Substitutions in a nanobody designed against a HicB-like antitoxin

The target is a HicB-like antitoxin domain-containing protein from Candidatus Curtissbacteria, possibly a single domain of it: MKLPLTIKVFHEGTSKDAPWVSYNPELDVASCGPTEKKARENLKEAIDIVLSGAKEDGNLKELLRESGFELDEGKIKPPKVSVEEIVFPTI

The starting binder is a nanobody (VHH): QVQLQESGGGLVQAGGSLRLSCAASGNYFSYASMGWYRQAPGKEREFVASISPSGSTDYADSVKGRFTISRDNAKNTVYLQMNSLKPEDTAVYYCAVGFFRIISGDEVFYYWGQGTQVTVSS

Predicted starting complex, target first:
């Protein structure tokens, strides 16, 4: 089963070994890596650990609902995600 | 595929020492928090110690000064040195992997190994 996930990736230069940060807002889980690609890969592995643990504890449905997923008749519907603009004072 | 393999448990006299090891598989180890939890018969699993990716440690009050957690990122292994063992330390000890949650601002542990039995006789 494939689960749709949001991945936010950015460069955060304070780390010498892992300046790329990756974040999944649905599960509130972060990871990092030496490159953007590695940070995304590490995050997916972390998420797999989170979901596997919840499944073994019998709490997977509860975790997904608390994370904003809708569980309807064997289908998993992710929360809506959009990237939008606002007017803001320029630099 | 997460795999955590604990070792080093056994039977020891009160006042003795044991060193637990946990070998982790996967690329996540250098970026994960590692920890030890324990569960005595009839009790809930309780926190023992944790160590962050950067090496910051935390301990339950009941084990401070007696237990030391450490990690070796080159070997993907976390350790728990247990000194001055008491009969109250008797439990199954579980290695755990966790991650920092951004919004809540805490570490949460999500996956546990099969555990290793530690028995402290009086």

The site spans helical target residues from N42 to E56, strand residues F10, V21, Y23 and D28 to S31, and the loop residue P25. Numbering is sequential along each chain rather than by an antibody scheme. All structures and binding effects described here are computed predictions, not laboratory measurements. Each variant is made from and compared with the reference, the best design so far. Initially that is the starting nanobody, which has no reliable modelled position on the target.

The first variant combines Y28F in CDR1 with I102F and I103R in CDR3, where the old residues have no dependable contacts. The set is predicted to be tolerated, and the reference stays. Binder F28 lies against target E45 and I49, and binder F102 against target Y23 and A30. Binder R103 hydrogen-bonds to target Y23, P25 and D28. These plausible contacts bring no clear gain.

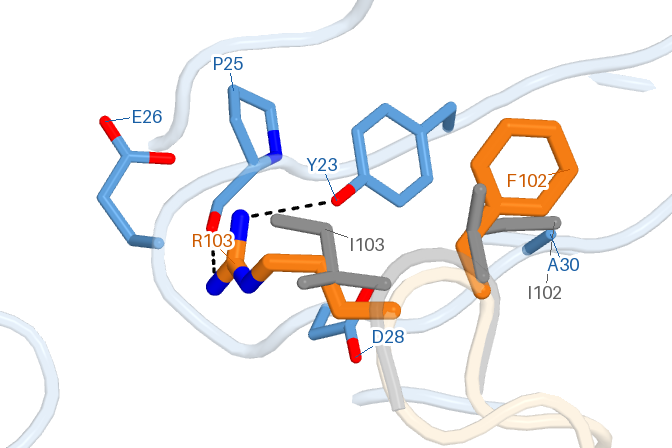
I102F and I103R near target Y23, P25, D28 and A30, with old side chains gray, new ones orange and target residues blue. Each close-up shows one of several predicted models, with close polar atoms joined by dashes; the text follows the consensus of the predictions, so the two can differ.

F99R, R101K and Y110Q all change CDR3 of the starting design, again with no established contacts to lose. They are predicted to be damaging and are dropped. The binder still finds no settled position, so contacts cannot explain the decline.

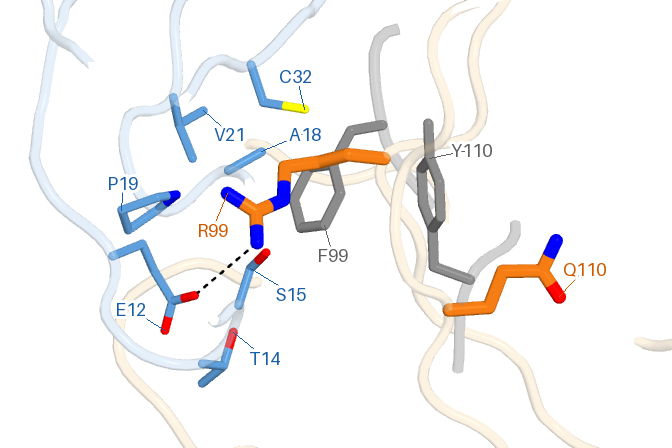
F99R and Y110Q near target E12, T14, V21 and C32, with the old binder laid onto the new pose.

Next, Y28F and I102F are joined by Y31H in CDR1, still on the unplaced starting design. This combination is predicted to be advantageous and becomes the reference. Binder F28 touches target I49, and binder H31 hydrogen-bonds to target N42. Binder F102 rests against target F10, Y23 and A30 while its backbone bonds to target D28. Anchoring both helix and strands probably helps. Relative to the first variant, this one gains H31 and lacks R103, so the phenylalanines are unlikely to be the whole explanation.

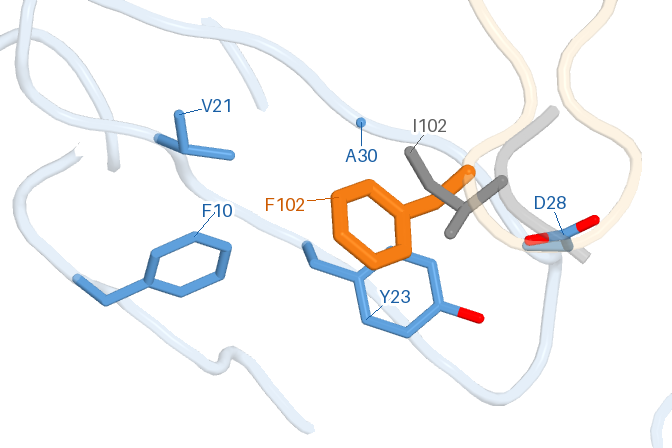
I102F with target F10, V21, Y23, D28 and A30.

H31T replaces the histidine bonded to target N42, and Y110F removes the hydroxyl from a tyrosine touching target V50. The pair is predicted to be severely damaging and is discarded. The model no longer places the binder reliably. Threonine may be too short to reach N42, though the lost hydroxyl could also matter.

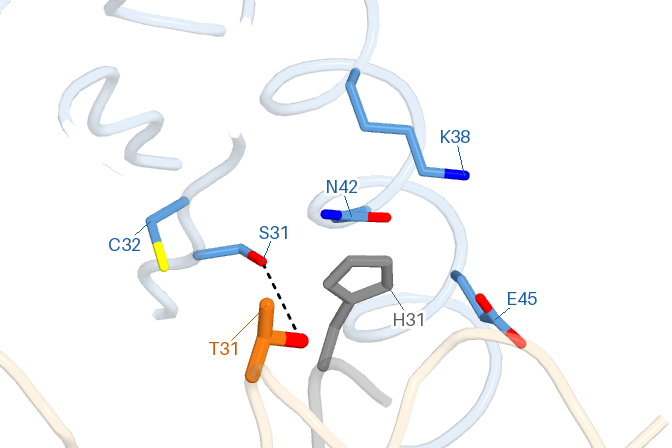
H31T with target S31, K38, N42 and E45.

H31Y changes the same partner of target N42, while F102L replaces the ring lying against target F10, Y23 and A30. Both together are predicted to be tolerated, leaving the reference unchanged. Binder Y31 hydrogen-bonds to target E45 and the backbone of N42. Binder L102 keeps target Y23 and the backbone bonds to D28 but loses F10 and A30. Leucine may be an adequate hydrophobic stand-in, or the tyrosine may offset a loss.

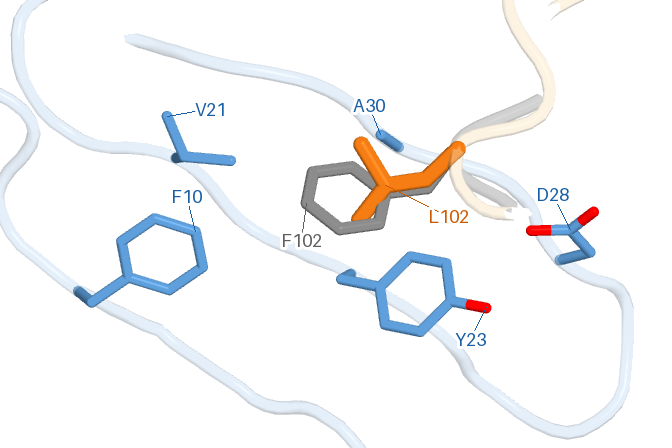
F102L with target F10, V21, Y23, D28 and A30.

F100Y adds a hydroxyl to a residue whose backbone pairs with target A30, and Y111F removes one from a residue touching target S52. The predicted effect is neutral, and neither is kept. Both contacts persist, and binder H31 now also touches target E45. Neither contact appears to depend on a hydroxyl.

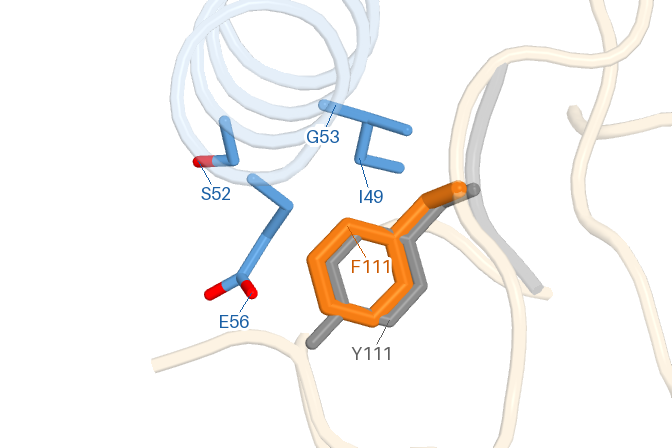
Y111F with target I49, S52, G53 and E56.

Another variant combines H31Y at target N42, F102I at the F10, Y23 and A30 patch, and E107P at a CDR3 position without steady contact. It is predicted to be highly damaging and is set aside. No dependable pose remains. Since H31Y was tolerated earlier, suspicion falls on the other two: isoleucine branches close to the backbone and may fit poorly, while proline may distort the loop.

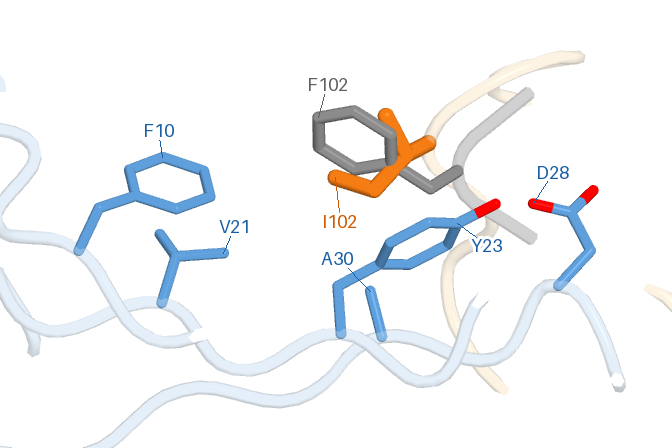
F102I with target F10, V21, Y23, D28 and A30.

F99L, F100H and F102T replace three CDR3 phenylalanines. The first touches target A46 and I49, the second pairs with the A30 backbone, and the third covers F10, Y23 and A30. The prediction is strongly damaging, so the reference holds. The binder loses its defined placement, plausibly because hydrophobic surface shrinks against helix and strands at once.

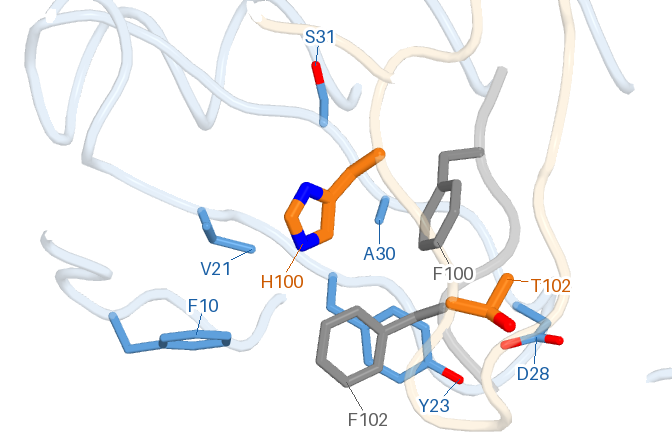
F102T and F100H with target F10, Y23, D28, A30 and S31.

R101K and I103R alter two residues lying against target D28, with I103 also bonding to it through its backbone. The pair is predicted to be advantageous and is carried forward. Binder K101 gains a hydrogen bond to the target L27 backbone, and binder R103 gains one to target Y23. Some backbone bonding is lost, from binder F100 to target A30 and from binder F102 and S104 to target D28. The new bonds and added positive charge near acidic D28 may outweigh this, although each substitution also appeared in an unimproved variant.

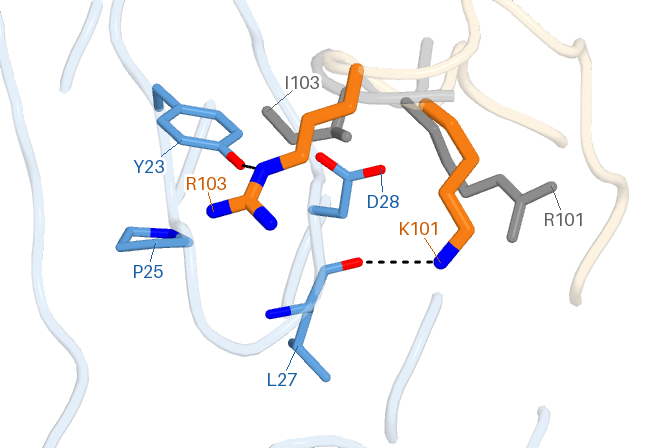
I103R and R101K with target Y23, P25, L27 and D28.

F99Y adds a hydroxyl to the ring against target A46 and I49, and F102I again changes the residue over target F10, Y23 and A30. This variant is predicted to be very damaging and is not kept. Its pose becomes uncertain. Isoleucine at 102 has now accompanied two large declines, though a hydroxyl may also be unwelcome on the nonpolar helix surface.

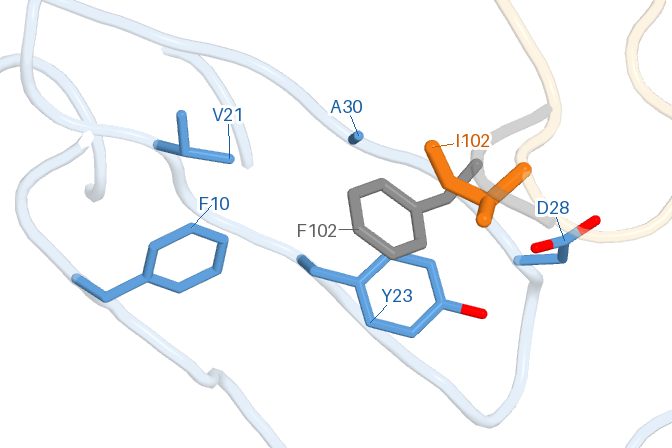
F102I with target F10, V21, Y23, D28 and A30.

S33A changes a CDR1 residue without steady contact, and F100R replaces one that now only grazes target D28, V29 and A30. Predicted to be advantageous, they enter the reference. Binder A33 makes no steady contact, while R100 restores the backbone pairing with target A30. Phenylalanine could make that bond too, so any benefit from arginine is probably indirect, and alanine may contribute.

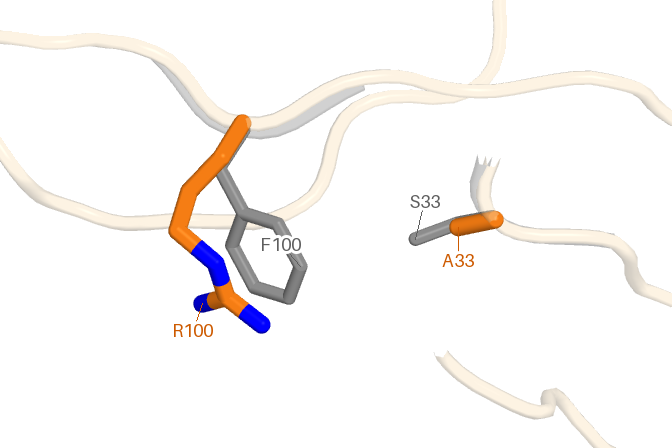
F100R and S33A, with no target residue close enough to be drawn.

S54G in CDR2 comes with E107I and V108G in CDR3, and none of the old residues touches the target consistently. The trio is predicted to be advantageous and gives a new reference. The new residues make no steady contacts either, and binder K101 stops resting against target D28. The contacts do not explain the gain, though altered loop shape or removal of a negative charge might.

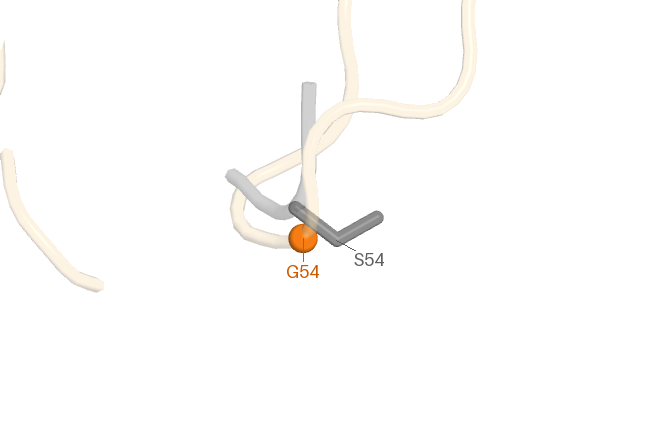
S54G, with no target residue close enough to be drawn.

R100G removes the side chain from the backbone partner of target A30, while F102R puts a charge on the patch of target F10, Y23 and A30. A strongly damaging effect is predicted, and both are dropped. Binder G100 keeps its backbone bond. Binder R102 still touches target F10 and Y23 but loses A30 and the backbone bonds to D28. Arginine may suit this nonpolar patch poorly, and glycine may loosen the loop.

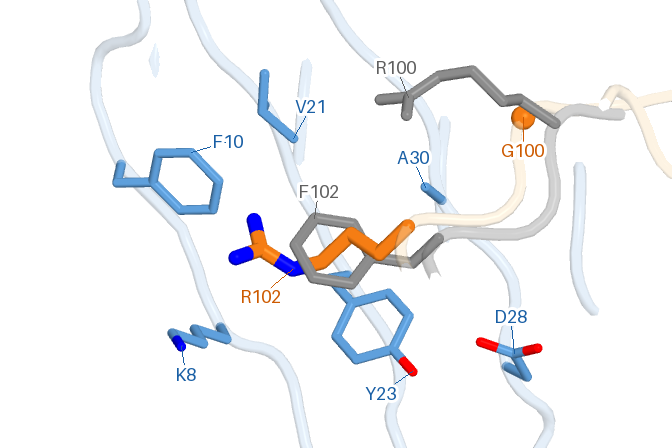
F102R and R100G with target K8, F10, Y23, D28 and A30.

R100M, F102V and R103T respectively change the partner of target A30, the ring over F10 and Y23, and an arginine now bonded to the P25 backbone and D28. Together they are predicted to be severely damaging, so the reference stands. Backbone bonds to target A30 and D28 survive, but binder V102 misses target F10. Binder T103 trades the P25 bond for another to D28. Backbone pairing seems insufficient when side chains shrink and positive charges disappear.

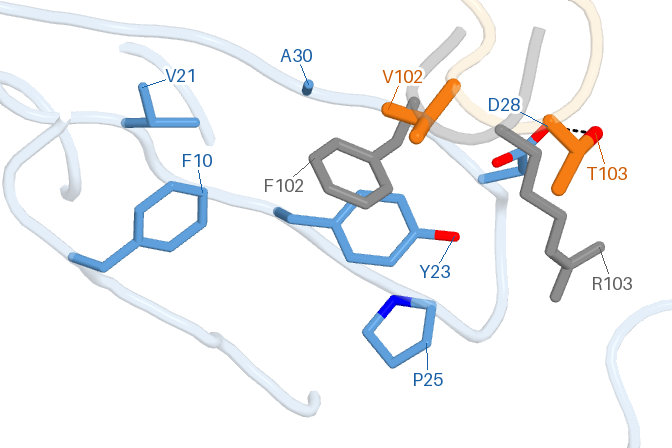
F102V and R103T with target F10, Y23, P25, D28 and A30.

H31E replaces a histidine now hydrogen-bonded to target N42 and E45, and Y110M replaces the ring against target V50. The model predicts a highly damaging result, and neither is retained. The binder cannot be placed with confidence. Glutamate would probably be repelled by target E45, but losing the tyrosine may matter as well.

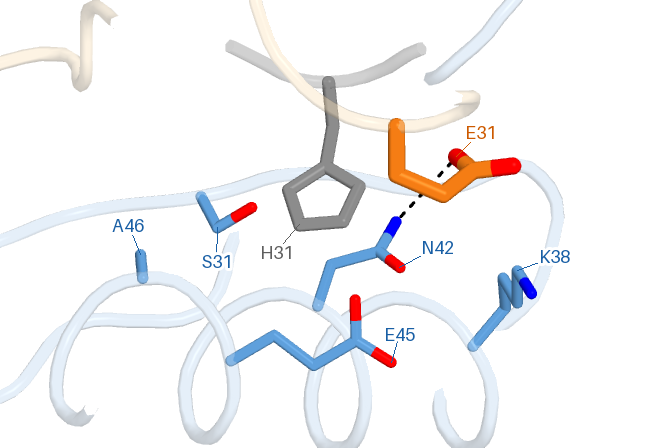
H31E with target K38, N42, E45 and A46.

N27T changes a CDR1 residue that brushes target E45, F28Y changes one against I49, and F102H changes the ring over F10, Y23 and A30. This set is predicted to be very damaging and is discarded. Binder T27 gains a hydrogen bond to target E45, and Y28 keeps I49. Binder H102 loses target F10, A30 and part of its backbone bonding to D28. Tolerated leucine also lost F10 and A30, so histidine's polarity is a likelier culprit than those losses alone, although the CDR1 changes may contribute.

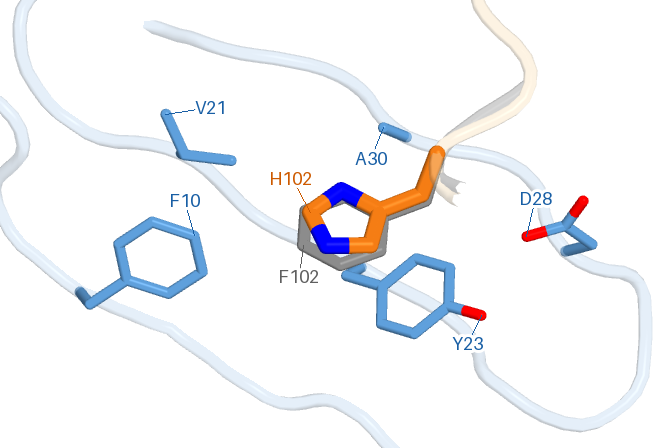
F102H with target F10, V21, Y23, D28 and A30.

The best design carries Y28F, Y31H, S33A, S54G, F100R, R101K, I102F, I103R, E107I and V108G. It has a confidently modelled interface and is predicted to be far better than the start: QVQLQESGGGLVQAGGSLRLSCAASGNFFSHAAMGWYRQAPGKEREFVASISPGGSTDYADSVKGRFTISRDNAKNTVYLQMNSLKPEDTAVYYCAVGFRKFRSGDIGFYYWGQGTQVTVSS

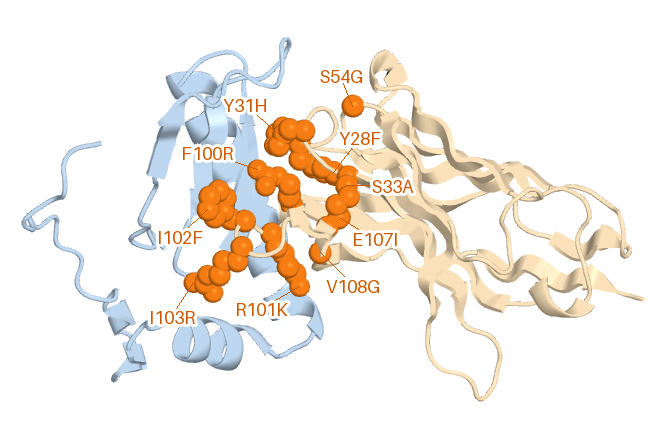
The whole final complex, with the target pale blue, the binder pale orange and side chains that differ from the start as orange spheres.

The predictions favor a binder that grips both helix and strands. On the helix, target I49 takes hydrophobic contacts from binder V2, F28, V97, F99 and Y111. Binder F99 also covers target A46, Y110 covers V50, and Y111 reaches S52 and E56. Target N42 and E45 suit a hydrogen-bonding ring at binder position 31, either histidine or apparently tyrosine.

Along the strands, the predictions favor backbone bonds from binder positions 100, 102 and 103 to target A30 and D28. Phenylalanine at 102 covers target F10, Y23 and A30, with leucine a possible alternative. Arginine at 100 and 103 and lysine at 101 belong to the best combination, with R103 lying against acidic target D28.

The models disfavor variants with beta-branched, polar or charged residues at binder position 102, threonine or glutamate at 31, or replacements for F99 and Y110. Every substitution came with others, so these preferences are inferred from combinations.